# Fitting a minibinder to a MarR family regulator

How do you cover exposed hydrophobic side chains when charged and polar groups sit right beside them? Burying the first kind is favorable, while burying the second without a partner costs energy. That is the problem at this mostly helical site on a MarR family DNA-binding transcriptional regulator from Microlunatus.

Target sequence: MTVRSQAELTIRDRFQQLVPQMILLHERVAKEMGLSAVALQALHLIDLHDGPISPTELSKSSGLPRSTVARVLAALESDGYVRRTEVPGDGRRALISSAPKARTVGTRFDLYADAMRAVSADFSATELAVIARYWDALLQAVEDRAADN

Starting minibinder, 92 residues: MSSAEEIERLLEEFRRGLAEYQRTGSSEALDALQEIARRLAEASGDEREAFYYTNLKNAIQLFALIAPDPFSAYSQISNLFNRLAEEARRGR

This is the structural model for those sequences.
Amino acid sequence: MTVRSQAELTIRDRFQQLVPQMILLHERVAKEMGLSAVALQALHLIDLHDGPISPTELSKSSGLPRSTVARVLAALESDGYVRRTEVPGDGRRALISSAPKARTVGTRFDLYADAMRAVSADFSATELAVIARYWDALLQAVEDRAADN
Amino acid sequence: MSSAEEIERLLEEFRRGLAEYQRTGSSEALDALQEIARRLAEASGDEREAFYYTNLKNAIQLFALIAPDPFSAYSQISNLFNRLAEEARRGR
Repeated sequence: MTVRSQAELTIRDRFQQLVPQMILLHERVAKEMGLSAVALQALHLIDLHDGPISPTELSKSSGLPRSTVARVLAALESDGYVRRTEVPGDGRRALISSAPKARTVGTRFDLYADAMRAVSADFSATELAVIARYWDALLQAVEDRAADN
Repeated sequence: MSSAEEIERLLEEFRRGLAEYQRTGSSEALDALQEIARRLAEASGDEREAFYYTNLKNAIQLFALIAPDPFSAYSQISNLFNRLAEEARRGR
């Protein structure tokens, strides 16, 4: 096995090991915050979206069923994490954005971000730039496949 | 049918779909697995269960993208399904 082939297998294997761990970590963080796991997932995606997001867009980007999205958004709005704005000329269509209370979510993630920073400290700026480029390419590939309904 | 009965039926359907994907490696069998995971999330009466099955659906797509062949993808999908279904069942 070549050095290149060994590296590719290792990267793939570690990524596949990470998937269930990240899912379970997300659920644990949500529980610590008193949020459902789907509510935390939705809130994160709302915060990452460039501008307000529609419930339909949120359902597509999260993979959550529309009925789940509707229930989750009602709860998040009631709890003050998101706000709803009407589409001009059509009050039945609404867009969703983060409200200031959503910042408390970020502070709970700080402990996990510290661990990531500690890991990164062992890498040079050049190495981190290469790693970032790899992740950008991977995320683009995943997004291209997700757009194919 | 109750939510619990529908969930059990869909879990068995997913297991049969895994066997079909293992046998064929076809994109059609892979698409069927994603659809069953979507239906599991919709049928879940519990947002925790819906979270696990939604992420199963999303991860099937990811594993198929990065795996070198359908056999490798099958192994990872099967392992993830068993882990997430068990976590969803525990409830708390």

Every structure and outcome here comes from computation, and none is measured. Each step modifies the best design so far, called the parent. Substituted residues always belong to the binder.

## 1. Arg48 to Glu, Phe63 to Ile

Compared with the parent, this pair is predicted to reduce affinity. In helix 3, Arg48 forms a salt bridge with target Glu27, and Phe63 rests against target Gln16 and Val19. The variant cannot be placed reliably, so charge repulsion and lost aromatic packing are both only plausible causes.

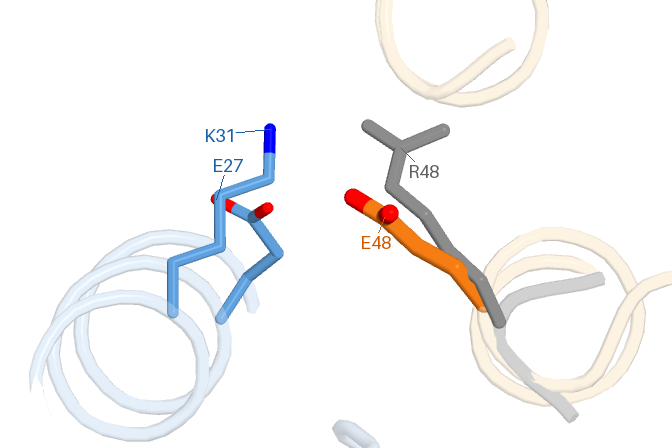
Arg48 to Glu near target Glu27 and Lys31, with the old side chain gray, the new one orange and target residues blue. Here and below, any dashes link polar atoms that lie close in one sampled model; the text goes by what most predictions agree on, which may be fewer bonds.

## 2. Ala41 to Arg, Glu42 to Gln

These substitutions weaken predicted binding. Both original residues, in helix 2, touch target Pro65. Arginine may be too bulky there, but no dependable complex emerges to confirm that or to clear the glutamine.

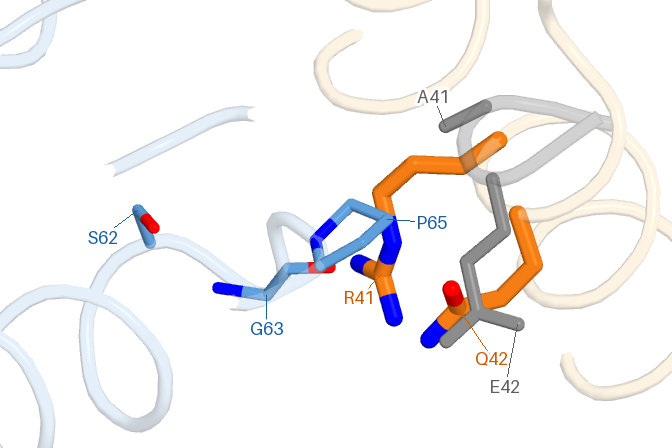
Ala41 to Arg and Glu42 to Gln beside target Ser62, Gly63 and Pro65.

## 3. Arg48 to Tyr, Ala59 to Asp

If you make these changes, modelled binding goes down. The new geometry is uncertain, but tyrosine cannot keep the salt bridge to target Glu27, and aspartate puts a charge where Ala59 grazes hydrophobic target Val19. Either could hurt.

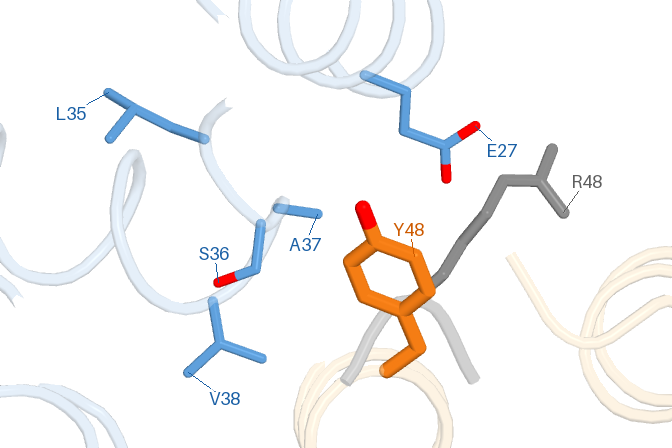
Arg48 to Tyr with target Glu27 and Leu35 through Val38.

## 4. Asn58 to Arg, Leu65 to Tyr

This pair is predicted to lower affinity. Asn58 hydrogen-bonds to the backbone of target Ser62, while Leu65 lies against target Ala141, Val142 and Arg145. Both replacements are larger and might crowd the interface, though the variant's placement is unresolved.

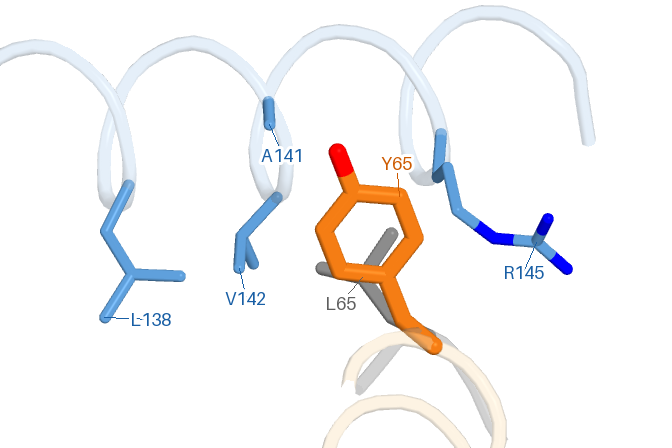
Leu65 to Tyr among target Leu138, Ala141, Val142 and Arg145.

## 5. Leu62 to Arg

This substitution weakens computed binding. Leu62 meets target Phe15 in the parent, and the variant has no trustworthy docked structure. The likely problem is forcing a strongly hydrated charge into a hydrophobic contact.

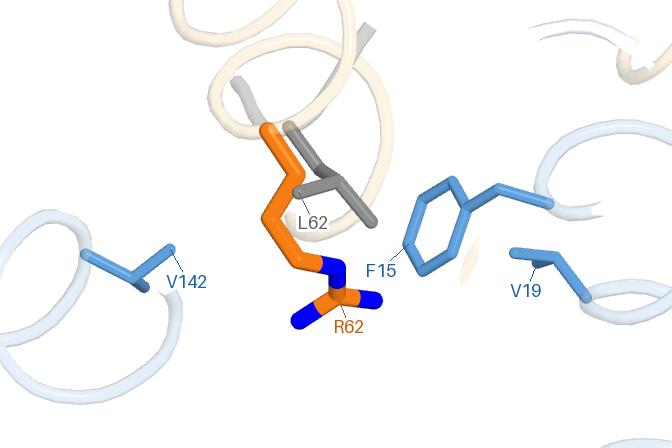
Leu62 to Arg near target Phe15, Val19 and Val142.

## 6. Leu65 to Glu, Gln76 to Gly

Make these two and predicted binding goes up, so both carry forward. Glu65 gives up leucine's contacts with target Ala141 and Val142 but stays against target Arg145, whose charge it complements. Gly76, in helix 4, largely withdraws from target Gln16.

Elsewhere, binder Phe51 gains contact with target Gln41, and binder Gln61 loses its hydrogen bond to the target Arg145 backbone. Charge pairing is an attractive explanation, but neither substitution is tested alone.

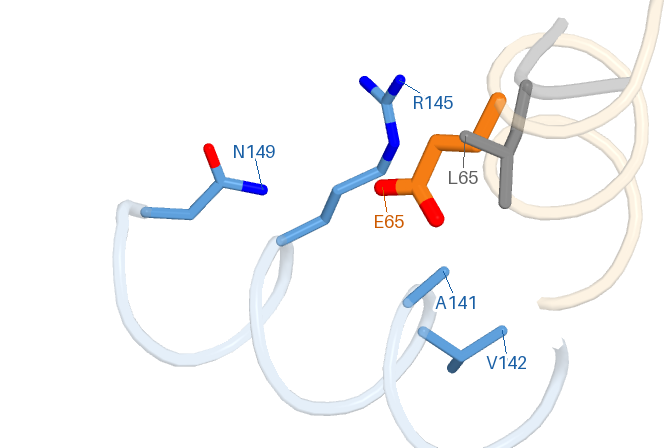
Leu65 to Glu with target Ala141, Val142, Arg145 and Asn149.

## 7. Ala50 to Ile

This substitution is predicted to enhance affinity greatly, and it joins the parent. Alanine scarcely reaches target Val38, whereas isoleucine nestles against target Val38, Pro65 and Thr68. The branched hydrocarbon probably fills unused space, burying nonpolar surface without adding a group that needs a hydrogen bond.

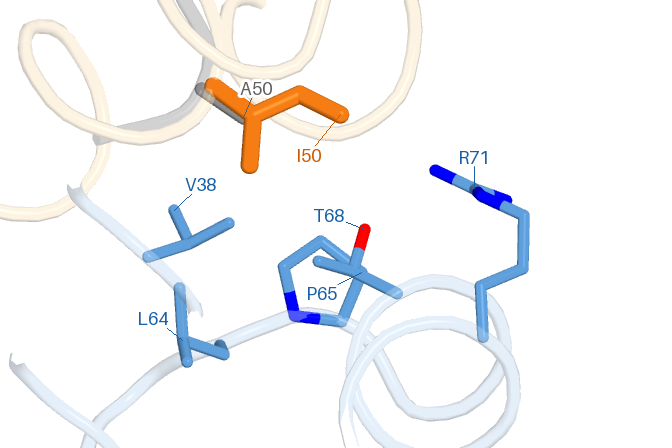
Ala50 to Ile among target Val38, Leu64, Pro65, Thr68 and Arg71.

## 8. Phe51 to Leu

Leucine here sharply weakens modelled binding. From helix 3, the phenyl ring spans target Ile23, His26, Glu27, Ala37 and Val38. The variant finds no convincing binding mode, which suggests that a smaller aliphatic side chain cannot cover this broad patch.

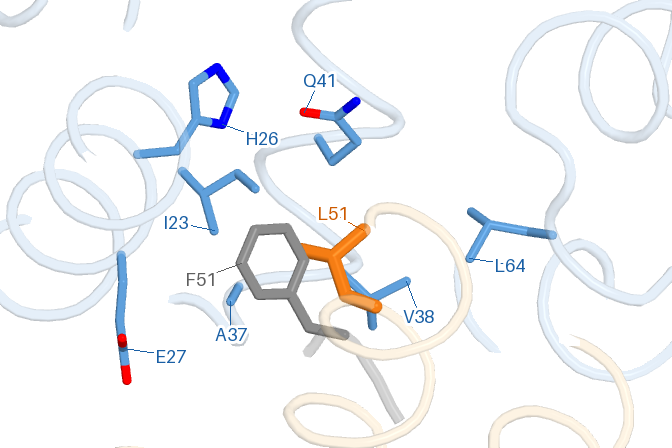
Phe51 to Leu facing target Ile23, His26, Glu27, Ala37 and Val38.

## 9. Glu42 to Asp

If you shorten this acid, predicted binding stays about where it is, and the parent keeps Glu42. Aspartate only brushes target Pro65, and binder Ile50 loses touch with target Thr68. Neither contact seems to contribute much.

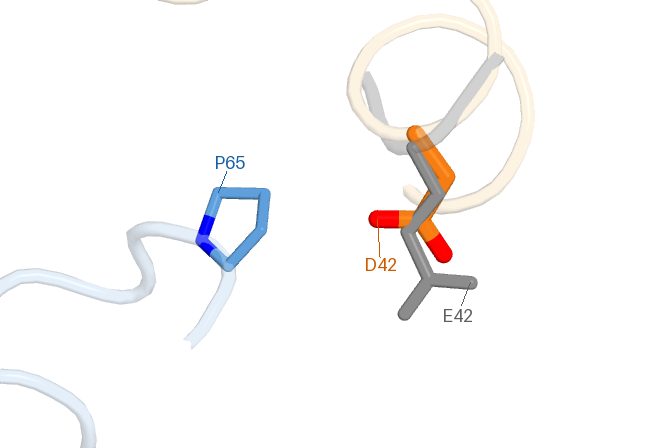
Glu42 to Asp beside target Pro65.

## 10. Leu84 to Trp

This substitution is predicted to reduce affinity substantially. Both side chains reach target Ile23 from helix 4, but with tryptophan, binder Tyr52 leaves that residue and binder Ile50 leaves target Thr68. Binder Gln61 gains hydrogen bonds to target Asn149 and the Arg145 backbone. The bulky indole may shift the interface at a cost those bonds cannot repay.

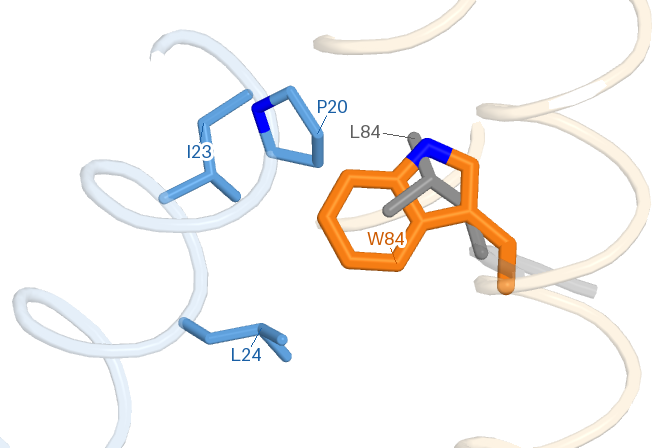
Leu84 to Trp near target Pro20, Ile23 and Leu24.

## 11. Ala73 to Ile

This change has essentially no effect on computed binding and is not kept. Either residue merely skims target Gln16. Elsewhere, binder Asn55 gains a hydrogen bond to target Gln41 and binder Leu80 reaches target Ile23. Binder Tyr52 and Leu84 release that isoleucine, and Tyr52 also leaves target Leu24, so gains and losses may cancel.

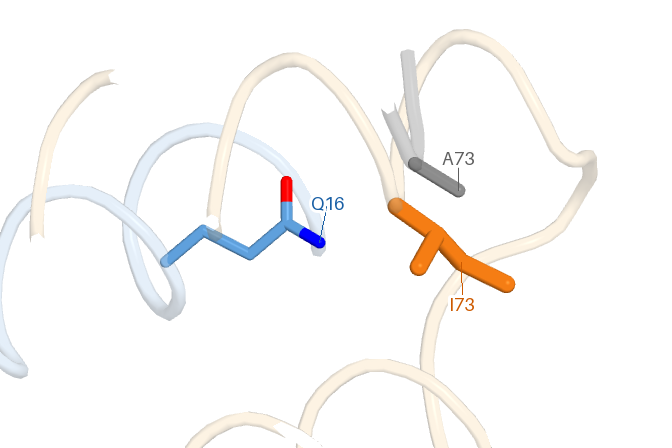
Ala73 to Ile beside target Gln16.

## 12. Phe51 to Tyr

Add this hydroxyl and expected binding holds roughly steady, so Phe51 stays. Tyrosine still covers target Ile23, Ala37 and Val38, trades His26 and Glu27 for Gln41, and hydrogen-bonds to the Ile23 backbone. Binder Asn55 also bonds to target Gln41. Taken with the leucine result, this points to the aromatic ring as the useful feature.

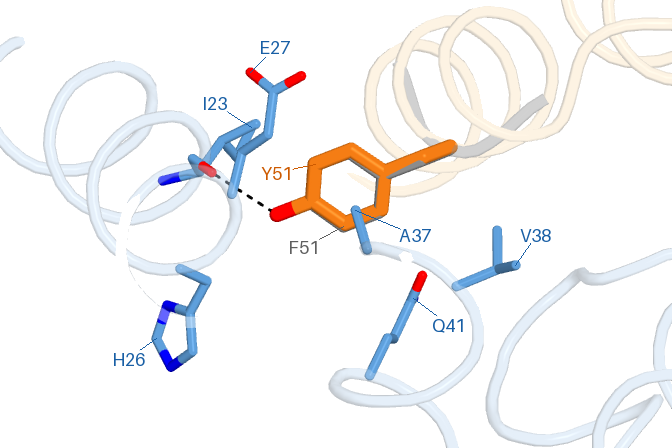
Phe51 to Tyr with target Ile23, His26, Glu27, Ala37, Val38 and Gln41.

## 13. Phe63 to Arg

Relative to the parent, this is predicted to cut affinity severely. Phe63 covers target Gln16 and Val19, and the arginine variant cannot be positioned with confidence. As at position 62, a charge probably suits the partly nonpolar surface poorly.

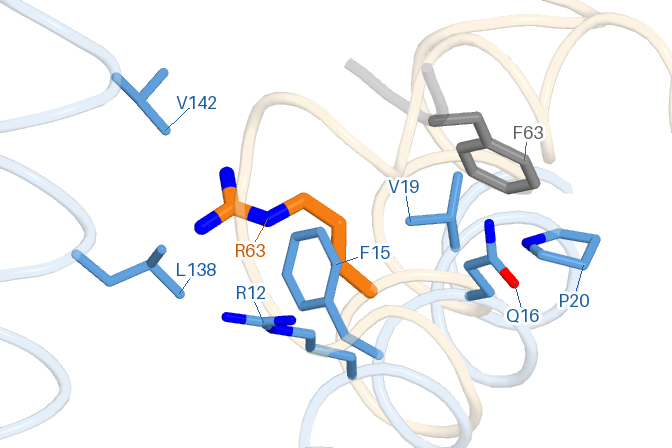
Phe63 to Arg, overlaid on the parent's pose, near target Phe15, Gln16, Val19 and Pro20.

## 14. Asn55 to Val, Lys57 to Ser

Together these greatly weaken predicted binding. Valine keeps asparagine's contact with target Ile23, and serine drops lysine's marginal contact with target Gly63. Such small contact changes do not explain so large a loss.

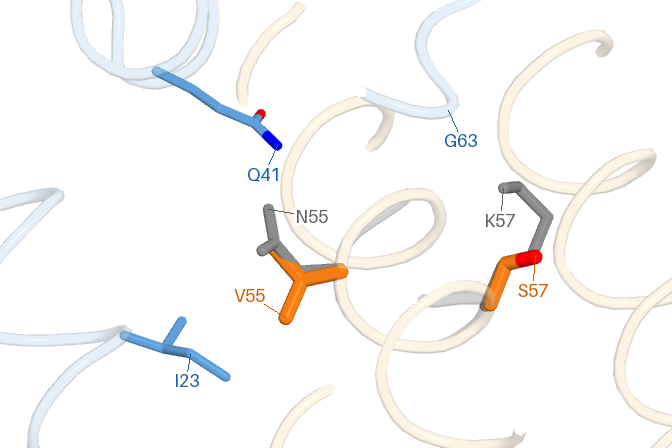
Asn55 to Val and Lys57 to Ser with target Ile23, Gln41 and Gly63.

## 15. Arg48 to Phe, Glu87 to Gly

If you make both, modelled binding falls steeply. Phe48 still touches target Glu27 but forms no salt bridge, Gly87 gives up contact with target Leu24, and binder Ile50 leaves target Thr68. The missing charge pair is one suspect, though glycine could also loosen helix 4.

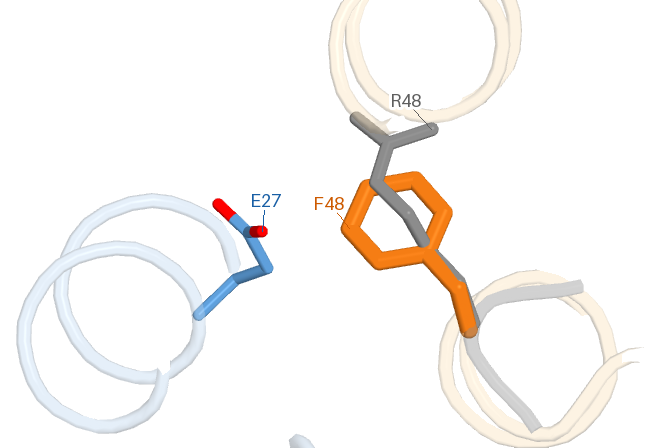
Arg48 to Phe beside target Glu27.

## 16. Glu47 to Leu, Thr54 to Asp

This pair is predicted to reduce affinity by a wide margin. Leu47 touches target Ser36 and Arg71 but loses glutamate's hydrogen bond and salt bridge to them, along with its contact with target Val38. Asp54 abandons threonine's packing against target Gly63 and Leu64 and hardly reaches target Gln41 and Ser62.

Binder Glu42 and Ile50 also leave target Pro65, and binder Tyr52 leaves target Ile23. Either substitution could drive this wider loosening.

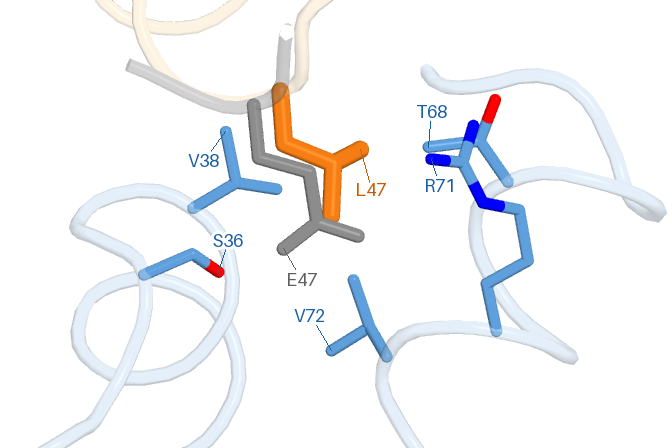
Glu47 to Leu among target Ser36, Val38, Thr68, Arg71 and Val72.

## 17. Glu47 to Asp, Arg83 to Ile

These substitutions improve predicted binding, and both enter the parent. Asp47 keeps the hydrogen bond to target Ser36, the contact with Val38 and the salt bridge to Arg71. In helix 4, Ile83 covers target Pro20 as well as Leu24, which arginine already reaches. Binder Ile50 loses target Thr68. The added hydrophobic contact may help, but its effect cannot be separated from that of the shorter acid.

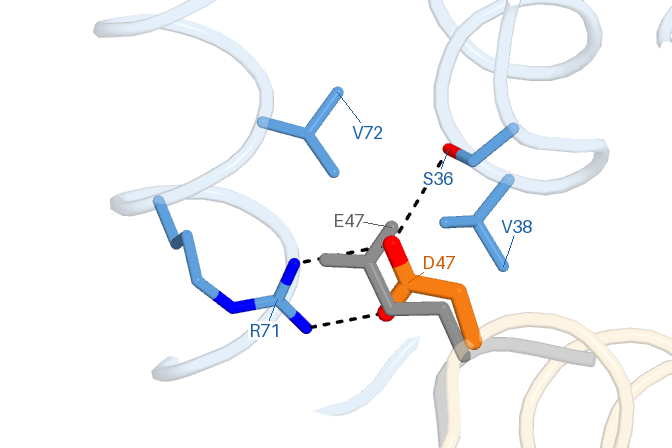
Glu47 to Asp with target Ser36, Val38, Arg71 and Val72.

## 18. Asn55 to Val, Glu87 to Asp

Make this pair and computed binding goes down, so the parent stands. Val55 stays against target Ile23 but cannot make asparagine's hydrogen bond to target Gln41. Asp87 still touches target Leu24, while binder Tyr52 no longer does. Both Val55 variants lose, perhaps because valine is nonpolar and less comfortable in a helix, but each carries a second change.

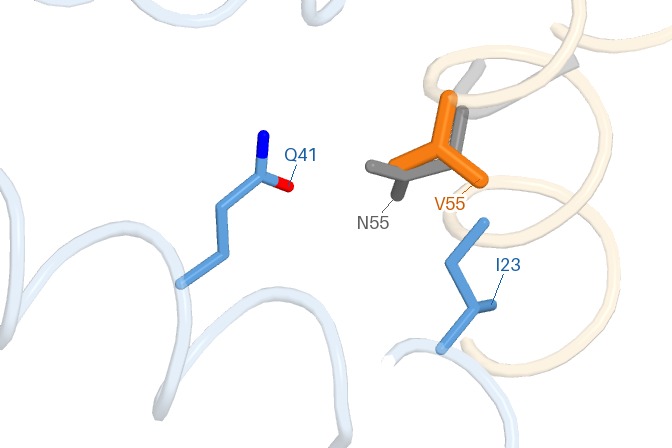
Asn55 to Val near target Ile23 and Gln41.

## The resulting design and what the target wants

The best design comes from step 17 and is predicted to bind far better than the start, with a confidently modelled interface. It carries Glu47 to Asp, Ala50 to Ile, Leu65 to Glu, Gln76 to Gly and Arg83 to Ile.

Final sequence: MSSAEEIERLLEEFRRGLAEYQRTGSSEALDALQEIARRLAEASGDDREIFYYTNLKNAIQLFAEIAPDPFSAYSGISNLFNILAEEARRGR

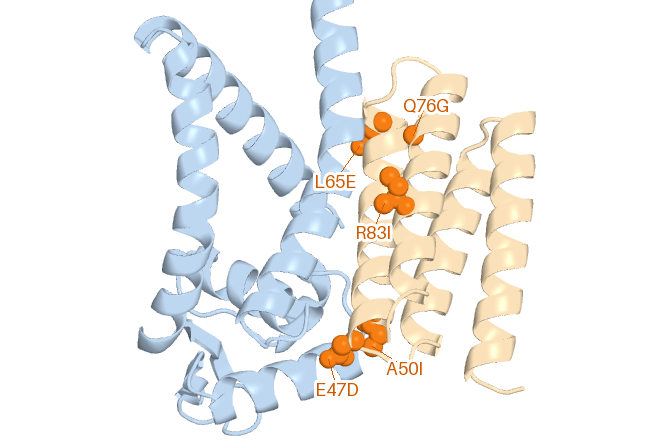
The final complex, with the target pale blue, the binder pale orange and side chains that differ from the start as orange spheres.

The predictions favor a hydrophobic face on binder helix 3. Single substitutions give the clearest support: isoleucine at 50 against target Val38 and Pro65, phenylalanine or tyrosine at 51 over target Ile23 and Ala37, leucine at 62 against target Phe15, and phenylalanine at 63 beside target Gln16 and Val19. Helix 4 extends that surface, with binder Leu80, Ile83 and Leu84 covering target Pro20, Ile23 and Leu24.

Around this core, the favored design matches the target's polar groups, although the evidence comes from paired changes. It has an acid at 47 for target Ser36 and Arg71, arginine at 48 for target Glu27, and glutamate at 65, which forms a salt bridge with target Arg145 in the final model. Binder Asn55 and Asn58 hydrogen-bond to target Gln41 and the Ser62 backbone, respectively.

The predictions argue against arginine at 62 or 63, leucine at 51 and tryptophan at 84, and more tentatively against removing the charges at 47 and 48. They favor extra nonpolar bulk where a small side chain falls just short of a hydrophobic patch, with the neighboring polar partnerships left intact.